The target is polyketide synthase.

Target sequence: MTDRTVDVRVSGEDIERWLMERVSYYLETAVGEIDPGVSLAEYGLESVYAFALCGDIEDKLGVTVEPTLVWDVDTVAALTVHLTGLVAELPSA

Starting antibody Fv, with heavy (HC) and light (LC) chains each numbered sequentially: VH: QVQLVQSGAEVKKPGASVKVSCKASGYTFTDGTMNWVRQAPGQGLEWMGEILAADGFAMYDEKFQGRVTMTRDTSISTAYMELSRLRSDDTAVYYCARLRKSVKRSDEYWGQGTTVTVSS VL: DIQMTQSPSFLSASVGDRVTITCRASQSISFALAWYQQKPEKAPKRLIYKASTLQSGVPSRFSGSGSGTEFTLTISSLQPEDFATYYCQQYMSYPYTFGQGTKLEIK

This is the structural model for those sequences.
Amino acid sequence: MTDRTVDVRVSGEDIERWLMERVSYYLETAVGEIDPGVSLAEYGLESVYAFALCGDIEDKLGVTVEPTLVWDVDTVAALTVHLTGLVAELPSA
Amino acid sequence: QVQLVQSGAEVKKPGASVKVSCKASGYTFTDGTMNWVRQAPGQGLEWMGEILAADGFAMYDEKFQGRVTMTRDTSISTAYMELSRLRSDDTAVYYCARLRKSVKRSDEYWGQGTTVTVSS
Amino acid sequence: DIQMTQSPSFLSASVGDRVTITCRASQSISFALAWYQQKPEKAPKRLIYKASTLQSGVPSRFSGSGSGTEFTLTISSLQPEDFATYYCQQYMSYPYTFGQGTKLEIK
Repeated sequence: MTDRTVDVRVSGEDIERWLMERVSYYLETAVGEIDPGVSLAEYGLESVYAFALCGDIEDKLGVTVEPTLVWDVDTVAALTVHLTGLVAELPSA
Repeated sequence: QVQLVQSGAEVKKPGASVKVSCKASGYTFTDGTMNWVRQAPGQGLEWMGEILAADGFAMYDEKFQGRVTMTRDTSISTAYMELSRLRSDDTAVYYCARLRKSVKRSDEYWGQGTTVTVSS
Repeated sequence: DIQMTQSPSFLSASVGDRVTITCRASQSISFALAWYQQKPEKAPKRLIYKASTLQSGVPSRFSGSGSGTEFTLTISSLQPEDFATYYCQQYMSYPYTFGQGTKLEIK
């Protein structure tokens, strides 16, 4: 009921779309102005929002990530590839 | 010189599929997204989706849910849009477009358009 | 989805007139608005992005203004080649919706 069930069928496209919308929210920047291949640091993403984004990722996808993930894997495109891999490793029904 | 060259006109029956190609030249194809926009006769512009050339992931308008697939082949700098289960109201000109709008990246290029006619 | 509503849908004006077209968004899009011009049987051409930034190569008689939910495209002195249909498009969030268009005819 209250817990979001992990869906291992979540596609890379779904993850990228969701990440673009979340990054847009935290940067207060239109989705269409964000290049998924450009460093989030170049857009000025502040530490508190990078940590918040990590929390959002864990809640949405049911994965565990290091709180430094957004700094280490620096673009939406790279995050998407990384997270797609993590989701693929989750147990299936 | 940047060019987006699309495949030729198509005539299809309802229920069929169409795959339109868009070959890019004159820029680094993997740098950015390719948009697909259509326009029915006498009607306005309709955004269908975009694909990031580097990773191949696409974001679609939900109104095309389950009927549109956008892909690309980076080895030949070509994007594709496939629309399935065609209906007569899918008759339109389909454009590919590179539409960057960031502070540092504002280039804009359109393909010539591909007319798709769906009739019985 | 964010709806974009243009007004007027149809406009007739004389060469030399000042023409104004408006675009309203169903929710705030900040400055994430582009204006396009389309002539019959041609691909669209972007005139303005980020509400007011003129695309390279576009004549200075075109200008844009606004933010949030209300936006304006202005042609300061209409020329014969400006006969076209004009569209706004928001790119704040997916899907990047277009307005329904404004057809500008030259008297």

All structures and binding effects here are computed predictions, not laboratory measurements.

## Variant 1: HC Asp31

With tyrosine in place of HC Asp31, in CDR-H1, predicted affinity is lower. The aspartate sits near the like-charged target Asp35, so removing it might seem helpful. However, the variant has no reliable pose, and the bulky ring may cost more than the charge relief gains.

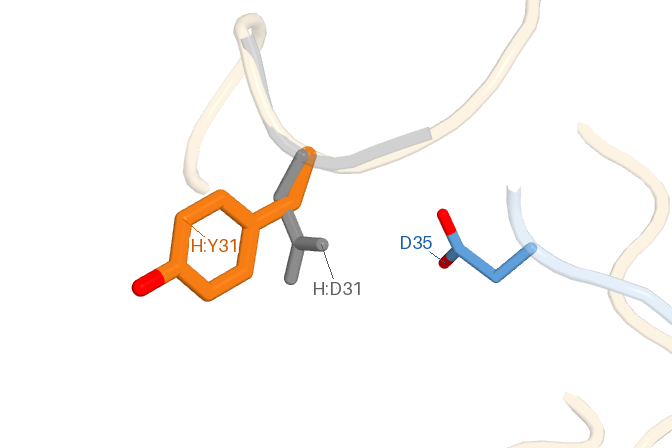
Tyrosine in place of HC Asp31, overlaid on the parent's pose near target Asp35, with the old side chain gray, the new one orange and target residues blue. Each close-up shows one of several predicted models, with close polar atoms joined by dashes; the text follows the consensus of the predictions, so the two can differ.

## Variant 2: LC Met92

Tryptophan in place of LC Met92, in CDR-L3, ranks worse than the parent. Methionine rests against target Ala30 and shares a backbone hydrogen bond with target Val31. The new complex is uncertain, but a rigid indole may not fit where a flexible chain does.

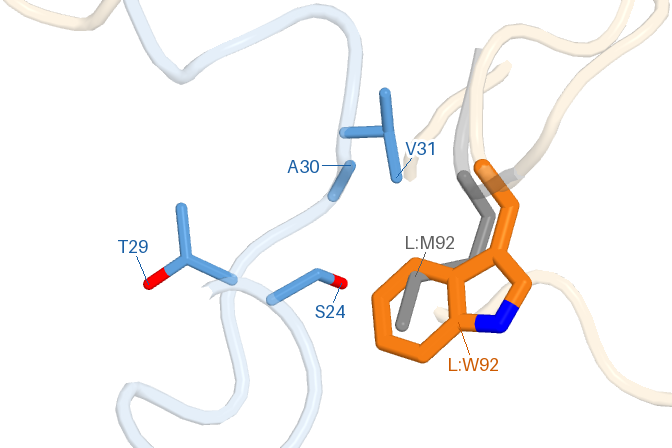
Tryptophan in place of LC Met92, with target Thr29, Ala30 and Val31.

## Variant 3: HC Lys101

Arginine in place of HC Lys101, in CDR-H3, is predicted to bind worse. Lysine only grazes target Gly32 and Glu33. Arginine keeps the charge but yields no dependable pose, so contacts cannot explain the drop.

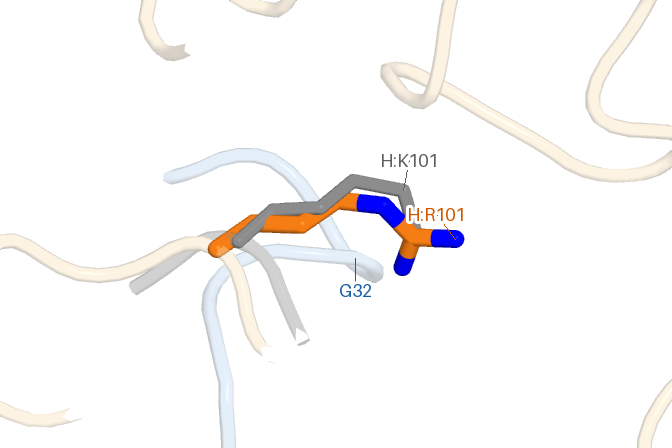
Arginine in place of HC Lys101, with target Gly32.

## Variant 4: HC Phe57

Predicted affinity is lower with lysine in place of HC Phe57, in CDR-H2. The ring lies across target Gly12, Glu13, Glu16 and Thr80. Where lysine settles is unclear, but attraction to the glutamates apparently cannot replace that broad packing.

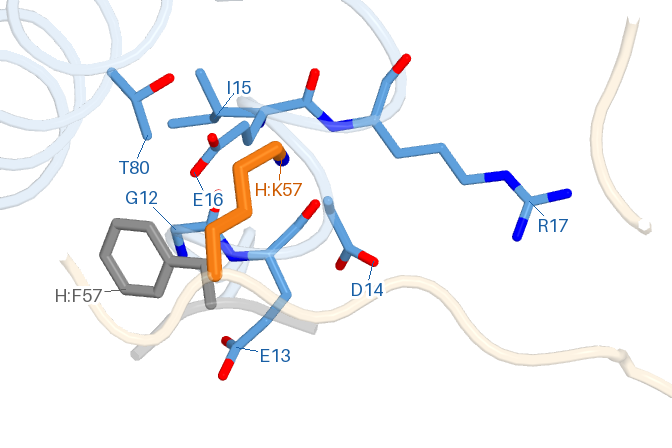
Lysine in place of HC Phe57, overlaid on the parent's pose near target Gly12, Glu13, Glu16 and Thr80.

## Variant 5: LC Pro95

Threonine in place of LC Pro95, in CDR-L3, ranks worse, leaving the starting design as the parent. Proline only brushes target Arg17, yet the variant cannot be placed with confidence. Its ring may hold the loop in shape for neighbors that contact the target.

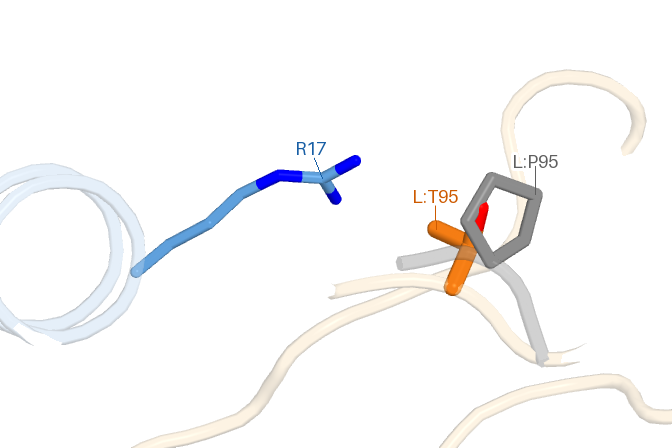
Threonine in place of LC Pro95, overlaid on the parent's pose near target Arg17.

## Variant 6: HC Lys101 and LC Phe31

Phenylalanine in place of HC Lys101, together with asparagine in place of LC Phe31 in CDR-L1, is predicted to bind far better. HC Phe101 packs against target Gly32, which lysine only skimmed, and HC Ser102 gains contact with target Glu33. LC Asn31 just reaches that glutamate, whereas the old phenylalanine had no lasting contact.

Glycine leaves its backbone exposed, which plausibly suits a flat ring better than lysine or arginine. Neither mutation is tested alone, so the credit cannot be divided. Both carry into the new parent.

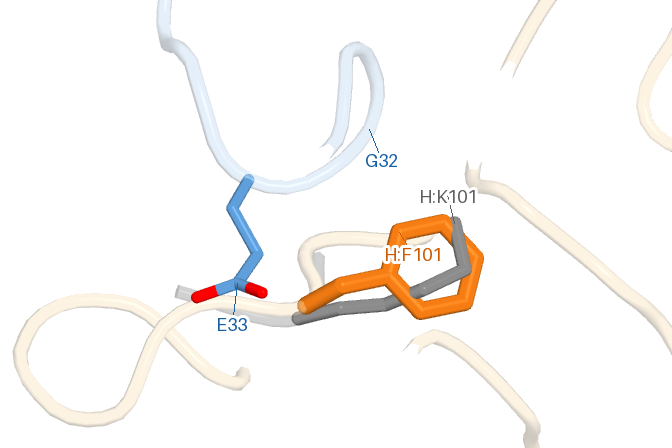
Phenylalanine in place of HC Lys101, with target Gly32 and Glu33.

## Variant 7: HC Ala58

Lysine in place of HC Ala58, in CDR-H2, ranks worse than the new parent. Alanine's backbone hydrogen bond to target Glu13 disappears, and lysine scarcely meets target Glu16. Target Glu13 loses HC Phe57 while gaining HC Tyr60 and HC Gln65, apparently a poor exchange.

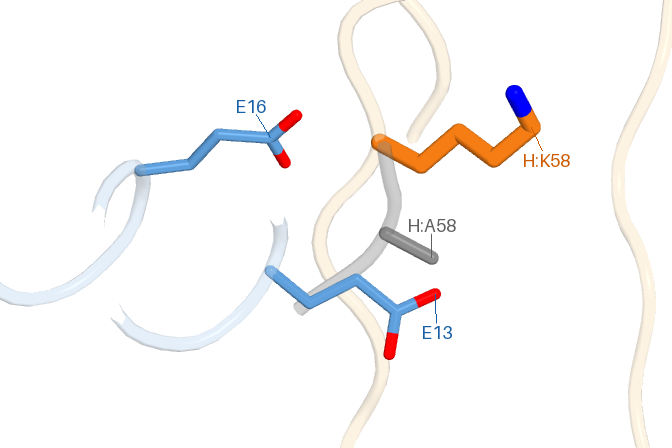
Lysine in place of HC Ala58, with target Glu13 and Glu16.

## Variant 8: HC Met34

Isoleucine in place of HC Met34, in CDR-H1, leaves predicted affinity about the same. Neither hydrophobic residue keeps contact with the target, consistent with a neutral swap. The parent keeps methionine.

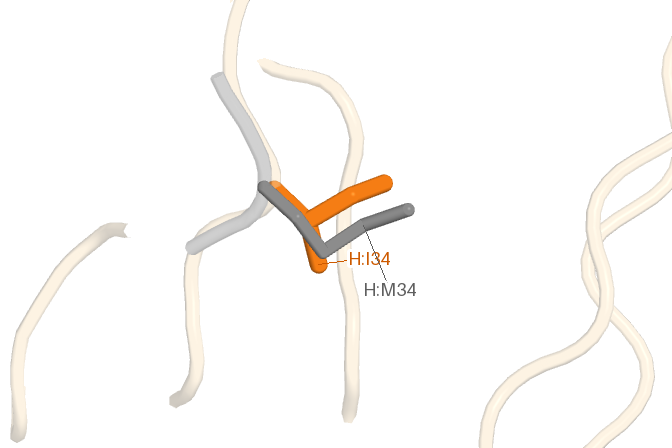
Isoleucine in place of HC Met34, with no target residue near enough to draw.

## Variant 9: HC Ala58

With threonine in place of HC Ala58, the antibody is predicted to bind worse. The backbone hydrogen bond from this position to target Glu13 gives way to faint contacts with target Glu13 and Glu16. HC Tyr60 picks up a bond to target Glu13, but HC Phe57 trades target Gly12 and Glu13 for Val81. Both larger replacements thus seem to disturb the neighboring ring.

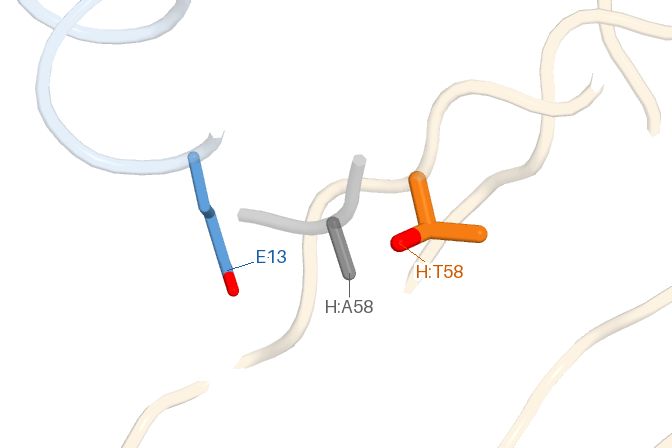
Threonine in place of HC Ala58, with target Glu13.

## Variant 10: HC Phe57 and LC Tyr94

Tyrosine in place of HC Phe57, plus glutamine in place of LC Tyr94 in CDR-L3, ranks far worse. HC Tyr57 retains the packing against target Gly12, Glu13 and Thr80 and adds Glu16. LC Tyr94 lay against target Arg17 and Val31, while glutamine hardly reaches the arginine. The pose shifts, and HC Ser102 leaves target Glu33. The lost LC ring is a plausible cause, though the mutations are not separated.

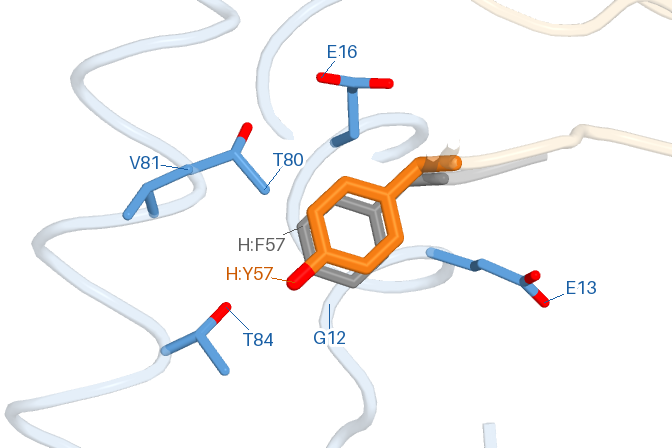
Tyrosine in place of HC Phe57, with target Gly12, Glu13, Glu16 and Thr80.

## Variant 11: LC Tyr94

With isoleucine in place of LC Tyr94, predicted affinity is far lower. No convincing pose emerges without the ring that covered target Arg17 and Val31. This single mutation suggests that hydrophobicity is insufficient: tyrosine's reach and flat face, which glutamine also lacks, probably matter.

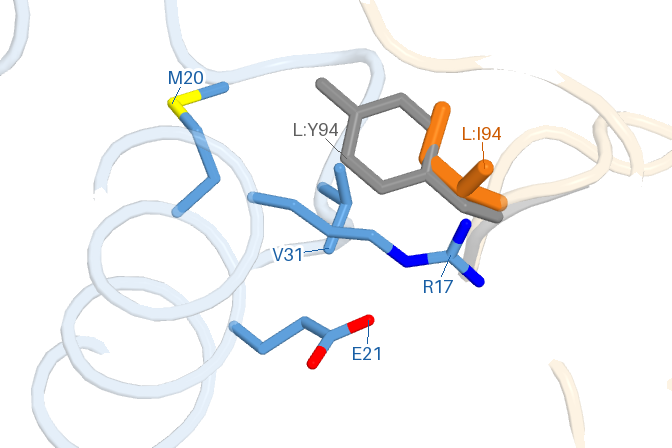
Isoleucine in place of LC Tyr94, overlaid on the parent's pose near target Arg17, Met20, Glu21 and Val31.

## Variant 12: HC Asp55

Threonine in place of HC Asp55, in CDR-H2, ranks better. Aspartate held a negative charge near target Glu16, whereas neutral threonine lightly touches target Glu16, Ala77 and Val81. With so little new packing, relief of repulsion is the likely explanation. This variant becomes the parent.

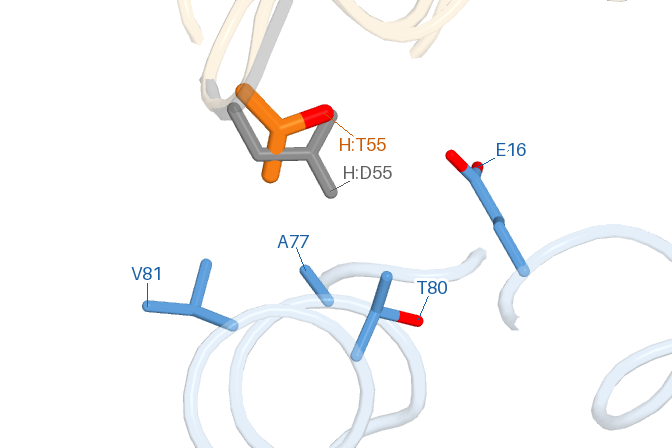
Threonine in place of HC Asp55, with target Glu16, Ala77, Thr80 and Val81.

## Variant 13: HC Leu52

With serine in place of HC Leu52, in CDR-H2, predicted affinity is higher. Leucine pressed against target Glu16, Pro36 and Ala77. Serine instead hydrogen-bonds to the glutamate, as HC Thr55 now does too, suggesting that this carboxylate prefers hydroxyl partners to hydrocarbon.

Nearby, HC Thr33 meets target Pro36, and HC Asp31 escapes target Asp35 and forms a backbone hydrogen bond with target Gly37. These gains apparently outweigh losing the salt bridge from HC Lys104 to target Glu42 and the contact of LC Tyr91 with target Glu33. The mutation carries forward.

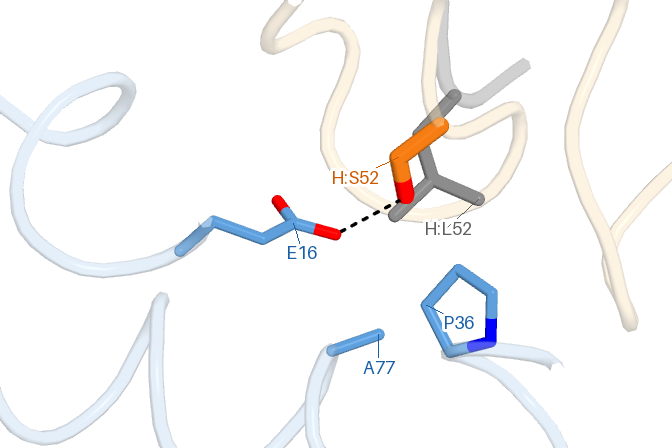
Serine in place of HC Leu52, with target Glu16, Pro36 and Ala77.

## Variant 14: LC Tyr91

Leucine in place of LC Tyr91, in CDR-L3, is predicted to bind far worse. It preserves the packing and backbone hydrogen bond with target Gly32 but contacts target Glu33 instead of Ala30. HC Arg100 loses its packing and salt bridge with target Asp35, although HC Arg98 gains a bridge there. The ring may help organize the surrounding interface, but these exchanges do not fully explain so large a loss.

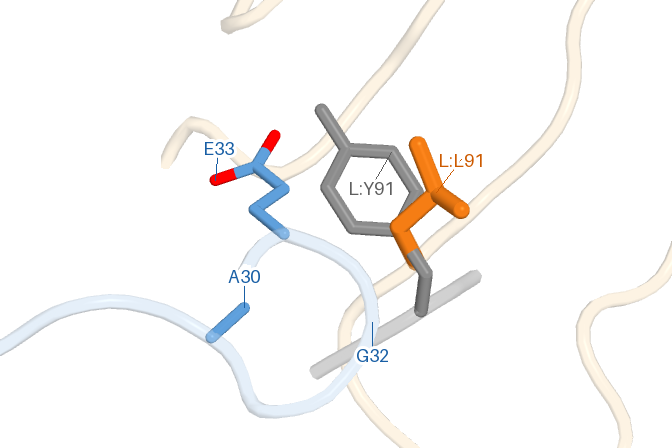
Leucine in place of LC Tyr91, with target Ala30, Gly32 and Glu33.

## Variant 15: HC Ser102

Asparagine in place of HC Ser102, in CDR-H3, ranks about level with the parent. It keeps serine's packing against target Glu33 and adds a hydrogen bond to that residue's backbone. HC Arg100 loses its packing against target Asp35, perhaps offsetting the gain. Serine stays.

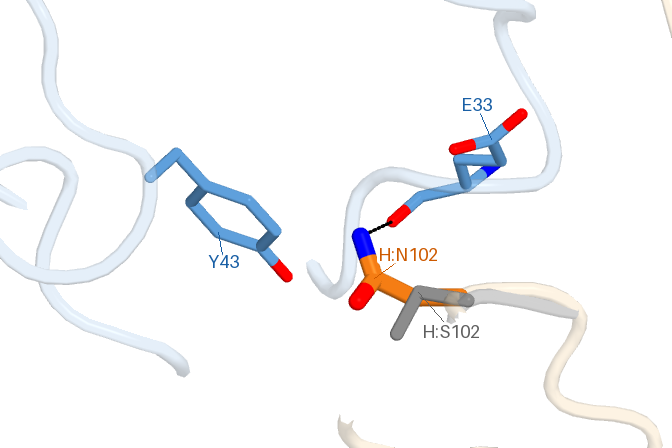
Asparagine in place of HC Ser102, with target Glu33 and Tyr43.

## The best design and what the target favors

Variant 13 is the best overall and is predicted to bind far better than the start, with a confidently modelled interface. It carries HC Ser52, HC Thr55, HC Phe101 and LC Asn31.

Final sequence: VH: QVQLVQSGAEVKKPGASVKVSCKASGYTFTDGTMNWVRQAPGQGLEWMGEISAATGFAMYDEKFQGRVTMTRDTSISTAYMELSRLRSDDTAVYYCARLRFSVKRSDEYWGQGTTVTVSS VL: DIQMTQSPSFLSASVGDRVTITCRASQSISNALAWYQQKPEKAPKRLIYKASTLQSGVPSRFSGSGSGTEFTLTISSLQPEDFATYYCQQYMSYPYTFGQGTKLEIK

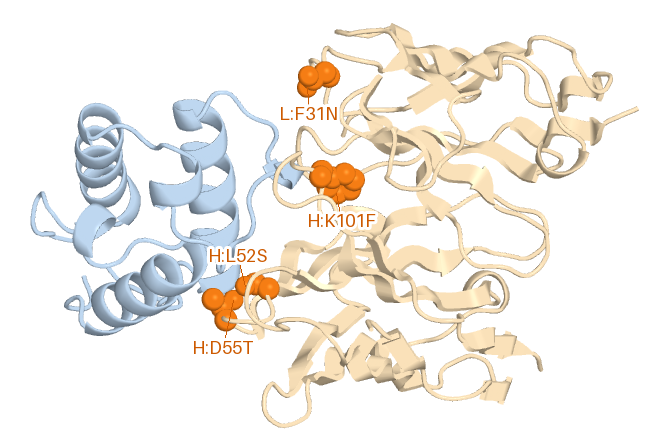
The final complex, with the target pale blue, the binder pale orange and side chains that differ from the start as orange spheres.

The predictions favor aromatic rings at the main packing sites: HC Phe57 across target Gly12, Glu13 and Thr80, LC Tyr94 against target Arg17 and Val31, and LC Tyr91 against target Ala30 and Gly32. HC Phe101 also covers that glycine and is favored in combination with LC Asn31.

Around target Glu16, they favor small, neutral hydroxyl side chains at HC positions 52 and 55. Other target acids have positive partners in the best model: Asp35 pairs with HC Arg100, Glu42 with HC Arg105 and Glu33 with LC Lys50.

The predictions argue against placing a negative charge beside target Glu16, removing the interface rings, enlarging HC Ala58, or putting bulky aromatics at HC Asp31 or LC Met92. They also favor keeping LC Pro95. Although this surface is acidic, neither added lysine improves predicted binding, so local fit appears to matter more than net charge.